Target, a 3-hydroxyacyl-CoA dehydrogenase NAD binding domain protein from Strongyloidea: MVSANSETTIGTVAVIGCGLMGTGITQVCLASGYIVNLCGRSEEKLIKSKEQLRTSLTKSASKKRGDVITEKDKENISEAVNAQMKHLELCTDIQSAVTDADYIIEAVVEKKEVKHKIFLEAQKYCPQ

Starting minibinder, 81 residues: QDFFDSLSPEELLELYFKEMKKMMIADYAREFGEGYEELTPEEEEEFEKEAENEKKQYERDPEGFLELLKVILKGFFELFN

Backbone model:
């Protein structure tokens, strides 16, 4: 048992990579009560992932309540999603993401993606 | 759902990393759009190294780690189906 963290959450998950895979993993972990440290190199991508997560969590909660959604249902859903979103941390640095994590999930595509982007950009300016 | 509960730890770990590899290939193909149907040998080696590191978490916390993997697998079938 980690004495420095006496909270009642089921754990902290570091998710490395903020593409579709990483964002999806983050969604299901937040919905299950985990704290998630979502890591990516691009702050812009992380912010977009956060916006998508709120939307996806809201859609998922609405779907569970059926076809008729009352105004009280909308308020309860918003409160639940806000609580889940409070467990999300955005990290641009891998060490920050993993230091307090109980589990680490690799959703990595970014290093290969960066290599291919640089190669493709170089080809645009090659006279041959 | 009851399907994932019926798997042995070894079966669950194997299924998890099989599905993660498929998702990595799909993300890579989507990002670059150049018929990436499988990982290169270098990418395969890197994936296996990372998978071995992730598997060490099972030894530290078998029940907690397997529960996390079930959460992720169940979520994948809901998100991508």
């Amino acid at each position: 048992m980690v004495s420095a963290n006496s909270e009642t959450t089921i754990g902290t998950v570091a998710v490395i990579g903020c593409g579709l895979m990483g964002t999806g993993i983050t969604q299901v972990c937040l919905a299950s009560g985990y704290i998630v440290n979502l890591c990516g190199r691009s702050e812009e991508k992380l912010i977009k992932s956060k916006e998508q997560l709120r939307t996806s969590l809201t859609k998922s909660a609405s779907k569970k309540r059926g076809d008729v959604i009352t105004e009280k249902d909308k308020e309860n859903i918003s409160e639940a999603v806000n609580a889940q979103m409070k467990h999300l941390e955005l990290c641009t640095d891998i060490q920050s993401a993993v230091t307090d994590a109980d589990y680490i999930i690799e959703a990595v595509v970014e290093k290969k993606e960066v290599k291919h982007k640089i190669f493709l950009e170089a080809q645009k300016y090659c006279p041959q | 759902q009851d399907f994932f509960d019926s798997l042995s730890p070894e079966e669950l770990l194997e299924l998890y990393f099989k599905e993660m590899k498929k998702m990595m290939i799909a993300d890579y193909a989507r990002e670059f759009g150049e018929g990436y149907e499988e990982l290169t040998p270098e990418e395969e080696e890197e994936f296996e190294k990372e998978a071995e590191n992730e598997k060490k978490q099972y030894e530290r916390d078998p029940e907690g780690f397997l529960e996390l993997l079930k959460v992720i697998l169940k979520g994948f079938f809901e998100l991508f189906n």

At the start, the binder's first helix lay against target L20, M21, I25, V109 and H116. Its second helix met the target strand from Y103 to E106, and its third covered a largely nonpolar patch including target V13, I25, V28, C29, Y34 and Y103. All structures were predicted, and every binding outcome was computed from their interfaces rather than measured. Swaps were always in the binder, each variant being built on the best design so far, the parent.

The first variant, E46R, replaced a helix 2 glutamate that only grazed target K112. Its predicted affinity, set against the starting design, came out ahead. R46 formed a salt bridge with target E106 and rested on V108. The pose shifted, bringing binder F32 onto target E110 and K111. The gain may have come from the new charge pair or from the changed seating. E46R was carried forward.

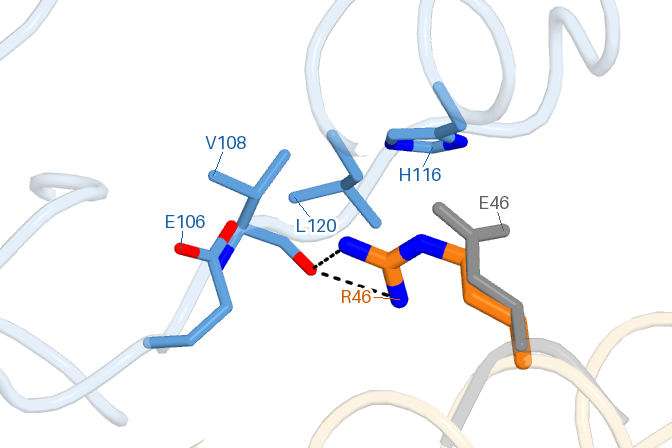
E46R near target E106, V108, H116 and L120, with the old binder laid onto the new pose, the old side chain gray, the new one orange and target residues blue. Dashes in these pictures mark polar contacts in a single prediction; some don't hold up in repeat predictions, and the text doesn't count them.

M23V+D27S changed two helix 1 residues. M23 had touched target M21, while D27 had contacted target G19, L20, M21 and V109, hydrogen bonding to the backbone of L20 and M21. The computed outcome was a binder likely tighter than the parent. V23 still touched target M21, and S27 kept the M21 backbone bond and the V109 contact. Smaller side chains may have fitted this spot more easily, though neither swap was tested alone. Both were kept.

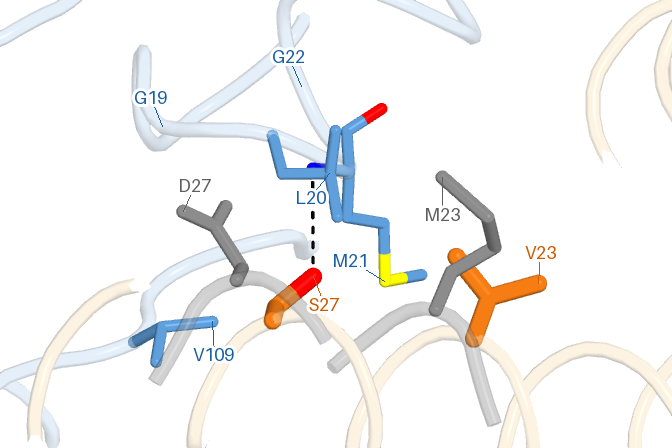
M23V+D27S beside target G19, L20, M21, G22 and V109.

F65M replaced a helix 3 phenylalanine lying against target Y103. Benchmarked against the parent, it ranked far lower for predicted binding. M65 still reached Y103, but binder D61 lost its hydrogen bond to that tyrosine, and binder E54 moved there from target E106. The rigid ring probably organized this area in a way flexible methionine could not.

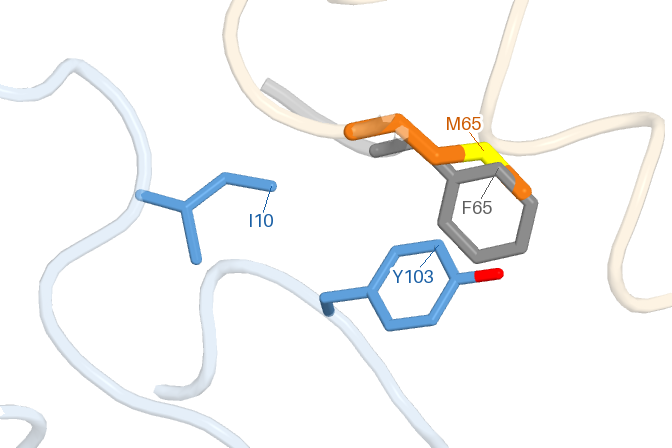
F65M with target I10 and Y103.

I72T altered a helix 3 residue nestled against target I25, C29 and I105. Its modelled affinity came out behind the parent's. T72 made only glancing contact with target V28, C29 and I105, suggesting that the shorter, polar side chain underfilled a hydrophobic patch.

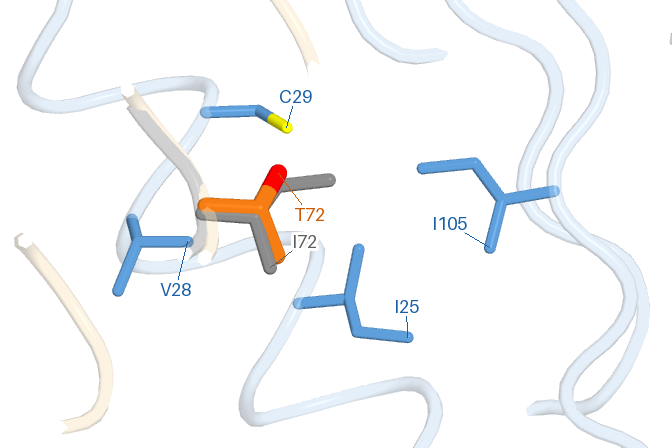
I72T among target I25, V28, C29 and I105.

In M20W+Q57Y, the helix 1 methionine had touched target M21, and the helix 2 glutamine had contacted target Y103 and I104, bonding to the I104 backbone. The prediction was a binder much looser than the parent. W20 still met M21, and Y57 kept the backbone bond but no longer packed against I104. Binder M24 lost target M21, and binder E54 lost target E106. Either large ring could have disturbed its neighbours.

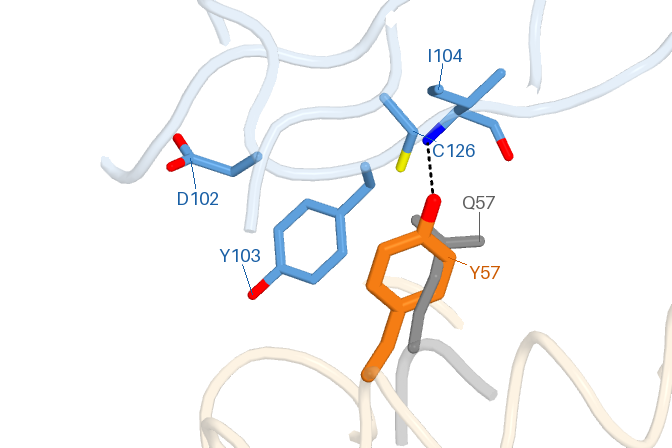
Q57Y with target D102, Y103, I104 and C126.

R30E+L69A changed a helix 1 arginine that just brushed target L20 and a helix 3 leucine with no lasting target contact. Against the parent, it ranked higher for predicted binding. E30 settled on target L20, while A69 stayed off the interface. Binder M20 gained target I25 and binder L79 gained target V28, although binder E54 lost target E106. A small repacking may have helped, but neither swap could be credited alone. This variant became the parent.

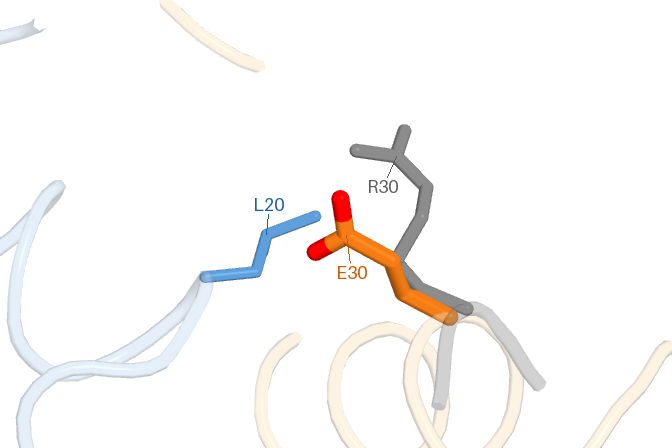
R30E next to target L20.

M20L exchanged the helix 1 methionine that now touched target M21 and I25. Its predicted affinity came out about even with the parent's, and it was not adopted. The leucine kept only the M21 contact, so reaching I25 from here appeared dispensable.

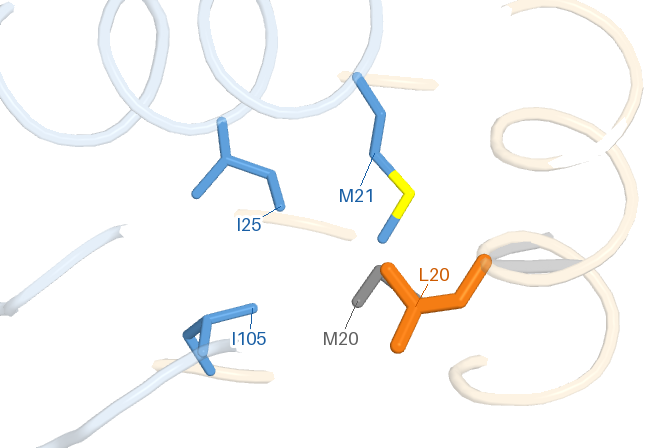
M20L with target M21, I25 and I105.

S27F+G64Y replaced the serine bonded to the target M21 backbone and a helix 3 glycine at the edge of target Y103. The computed result was a binder likely far looser than the parent. F27 lay on target L20 and M21 without the hydrogen bond, and Y64 lay on target D102 and Y103. The pose shifted, and binder E31 lost its salt bridge to target K45. Bulk at one or both small positions probably forced the move.

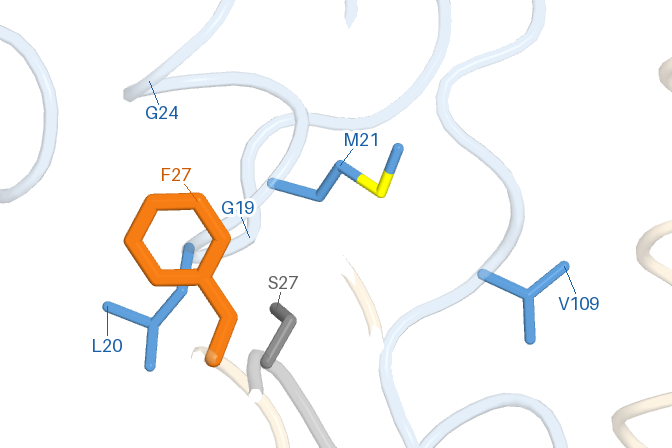
S27F beside target G19, L20, M21, G24 and V109.

Y28V shortened a helix 1 tyrosine resting on target V109. Benchmarked against the parent, it ranked lower for modelled binding. The valine still touched V109, but binder E31 and F32 lost that residue, and binder M24 lost target A107. The tyrosine may have helped seat its neighbours on this target loop, and beta-branched valine is also less suited to a helix.

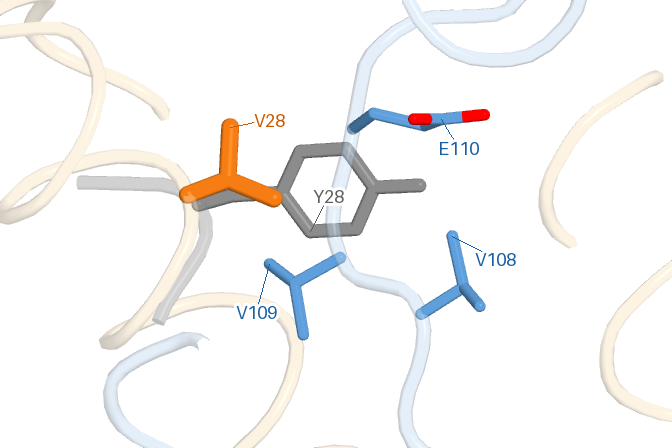
Y28V with target V108, V109 and E110.

Y28I+V71I changed the same tyrosine on target V109, along with a helix 3 valine touching target S32 and Y34. Predicted affinity fell behind the parent's. Both isoleucines kept those partners, but binder M24 again lost target A107, and binder E31 lost target K45 and V109. The resemblance to Y28V pointed to position 28 as the likelier cause.

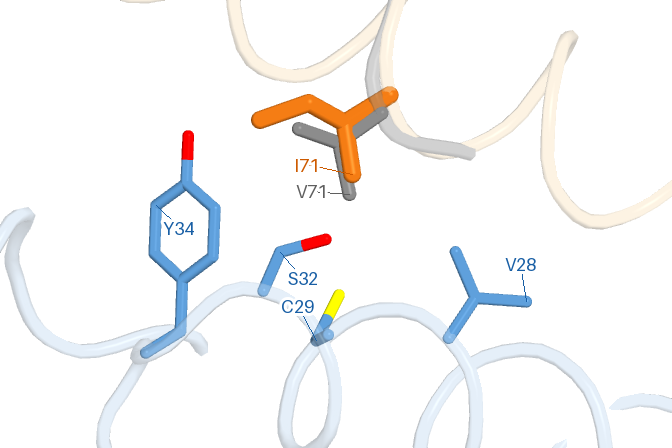
V71I, from Y28I+V71I, with target V28, C29, S32 and Y34.

R46D+V71I paired that valine swap, at target S32 and Y34, with a charge reversal. R46 had been bridging to target E106 while lying against the like-charged target K115. The outcome was a binder expected to be on par with the parent. D46 made no stable target contact, I71 kept the valine's partners, and binder L79 lost target V28. Either both swaps were tolerated or their effects cancelled. The parent was retained.

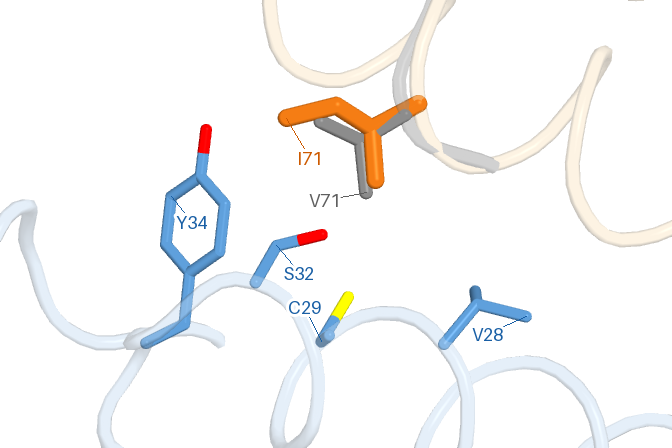
V71I, from R46D+V71I, with target V28, C29, S32 and Y34.

R46D alone replaced the arginine that contacted target E106 and K115. It ranked about equally with the parent for predicted binding and was not kept. D46 again had no persistent partner, so the salt bridge seemed unnecessary in this parent, perhaps because repulsion from K115 offset it. The earlier gain from E46R may have owed more to the changed pose or to removing glutamate. This result also implied that V71I was roughly neutral.

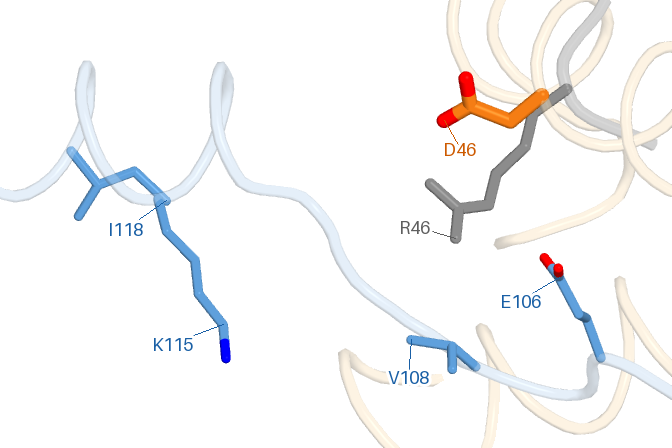
R46D near target E106, V108, K115 and I118.

S27D+F32R changed the serine bonded to the target M21 backbone and a helix 1 phenylalanine spread across target V109, E110 and K111. Its computed affinity came out behind the parent's. D27 recovered its earlier contacts, including backbone bonds to target L20 and M21, while R32 offered only a bond to the target E110 backbone. Lost aromatic packing was a plausible cause, but the returning aspartate could also have contributed.

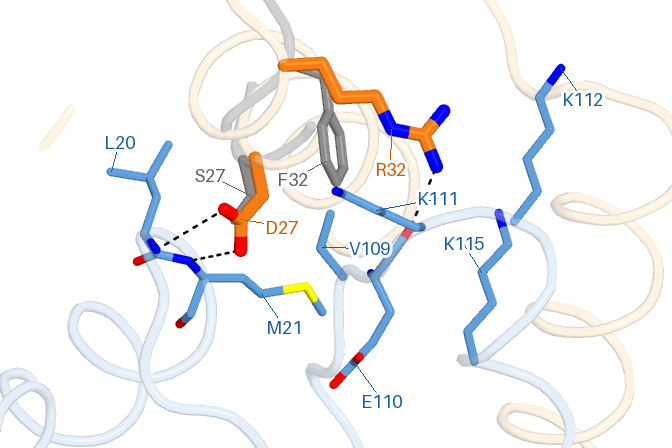
S27D+F32R with target L20, M21, V109, E110, K111, K112 and K115.

In V23A+F76M, the valine had touched target M21, and the helix 3 phenylalanine had covered target G24 and I25. The modelled binder was likely looser than the parent. A23 still met M21, but M76 held only G24. Thinner hydrophobic coverage of this target helix, from either swap, may have been responsible.

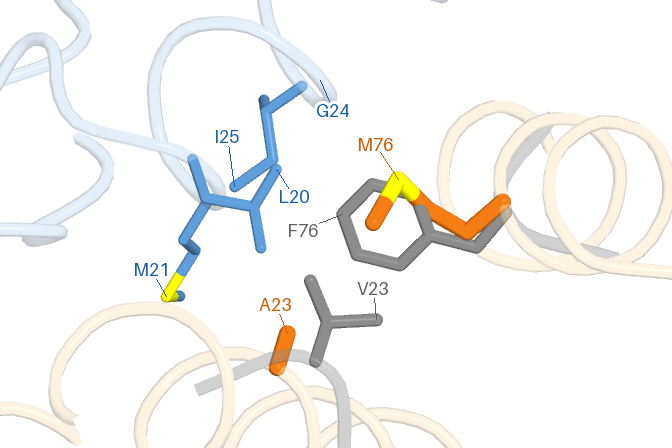
V23A+F76M beside target L20, M21, G24 and I25.

F76L changed only the phenylalanine on target G24 and I25. Against the parent, it ranked about level for predicted binding and was not taken forward. L76 kept both contacts, suggesting that nonpolar coverage mattered more here than an aromatic ring.

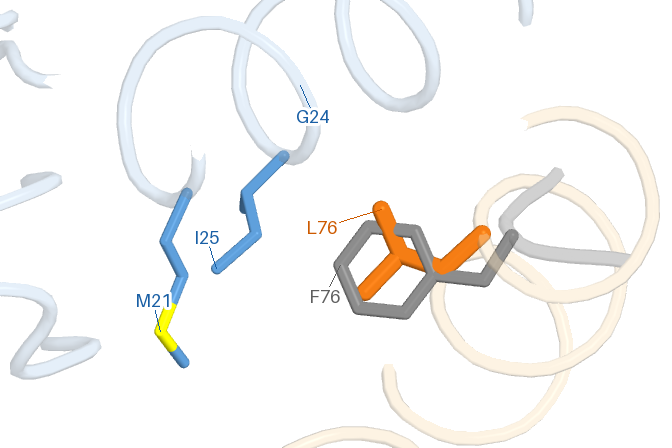
F76L with target M21, G24 and I25.

Y16E+F32R replaced a helix 1 tyrosine that skimmed target I105 and the phenylalanine on target V109, E110 and K111. Its predicted affinity came out far behind the parent's. E16 had no regular target contact, R32 moved to target V114, and the pose shifted, with binder S27 losing its backbone bond. Both variants carrying F32R had now fallen back, though neither isolated it. A charge at position 16 may also have disturbed the binder's own packing.

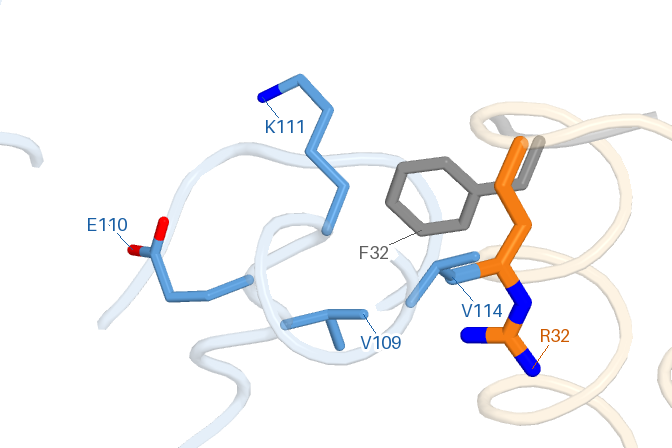
F32R near target V109, E110, K111 and V114.

G64W replaced the helix 3 glycine that lightly touched target Y103. The prediction was a binder looser than the parent. W64 bonded to the target I10 backbone and contacted target I10, Y34, D102 and Y103. However, binder D61 lost its bond to target Y103, and binder I72 lost target I25. The ring seemed to gain its contacts at the expense of more useful ones, consistent with the variant containing G64Y.

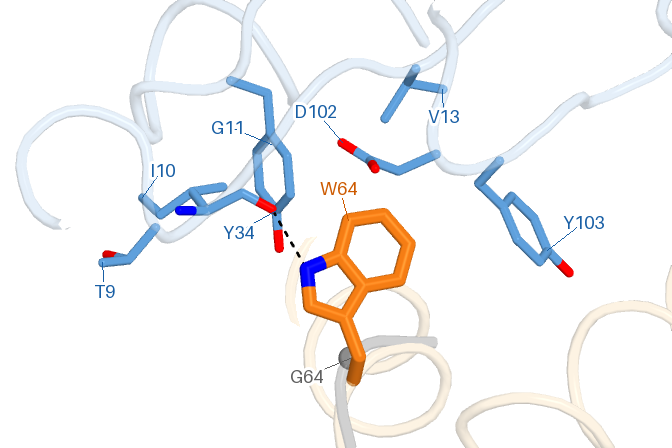
G64W among target T9, I10, G11, V13, Y34, D102 and Y103.

E30D+E42K changed the glutamate on target L20 and a helix 2 glutamate that scarcely reached target K112. Benchmarked against the parent, it ranked about equally for computed binding, so the parent stood. D30 kept the L20 contact, and K42 found no steady partner. Both positions appeared to tolerate these swaps.

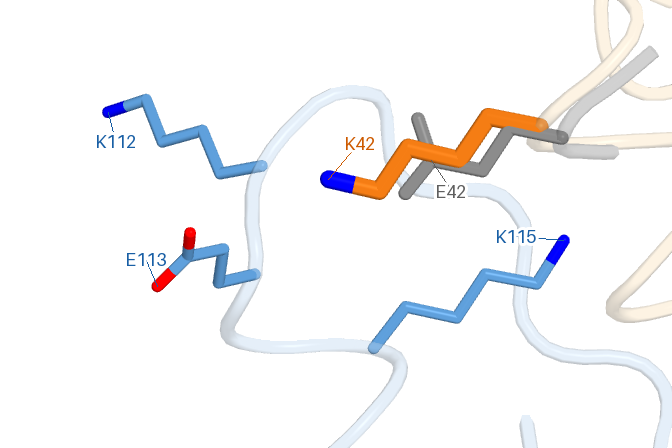
E42K near target K112, E113 and K115.

V23F+R46E replaced the valine on target M21 and the arginine at target E106 and K115. Its predicted affinity came out far behind the parent's. F23 spread over target L20, M21 and G24, binder F76 and L79 both lost G24, and E46 made no lasting contact. Since R46D had been tolerated, crowding of helix 3 by F23 seemed the likelier cause. A cost from glutamate remained possible, given the earlier gain from replacing it.

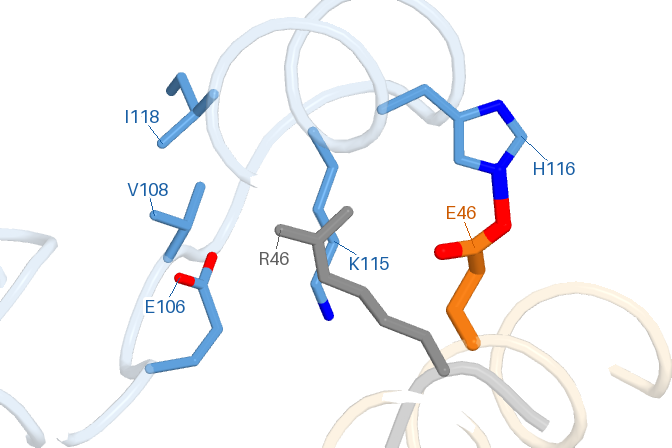
R46E near target E106, V108, K115, H116 and I118.

The best design overall was M23V+D27S+R30E+E46R+L69A, which ranked far above the start for predicted binding and had a confidently modelled interface.

Final sequence: QDFFDSLSPEELLELYFKEMKKVMIASYAEEFGEGYEELTPEEEERFEKEAENEKKQYERDPEGFLELAKVILKGFFELFN

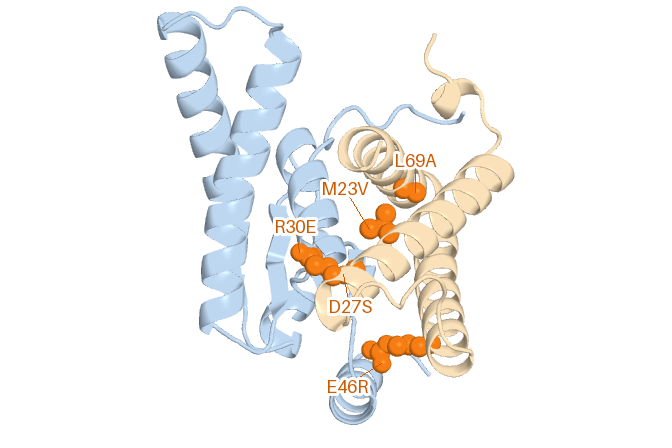
The whole final complex, with the target pale blue, the binder pale orange and the side chains that differ from the start as orange spheres.

Along binder helix 1, the predictions favored close nonpolar packing on target M21, with methionine or leucine at 20 and a compact pair at 23 and 27: valine, and a serine bonded to the target backbone. They also favored keeping aromatic Y28 and F32 on the target loop around V109, beside the salt bridge from binder E31 to target K45. Either glutamate or aspartate served at binder position 30.

On helix 3, they favored phenylalanine at 65 against target Y103, isoleucine at 72 on target I25 and C29, valine or isoleucine at 71, and phenylalanine or leucine at 76. The best model also retained binder L68 in the nonpolar patch, and hydrogen bonds from binder Q57 to the target I104 backbone and from binder D61 to target Y103. Arginine at 46 helped early, but aspartate later did about as well.

The predictions disfavored methionine at 65, threonine at 72, beta-branched residues at 28 and a large ring in place of G64. Variants with large rings at 20, 23, 27 or 57, charges at 16 or 32, or V23A+F76M also fared worse, though that evidence came only from paired swaps. Overall, the models preferred side chains that fitted the available room and preserved their neighbours' contacts over larger ones that touched more of the target.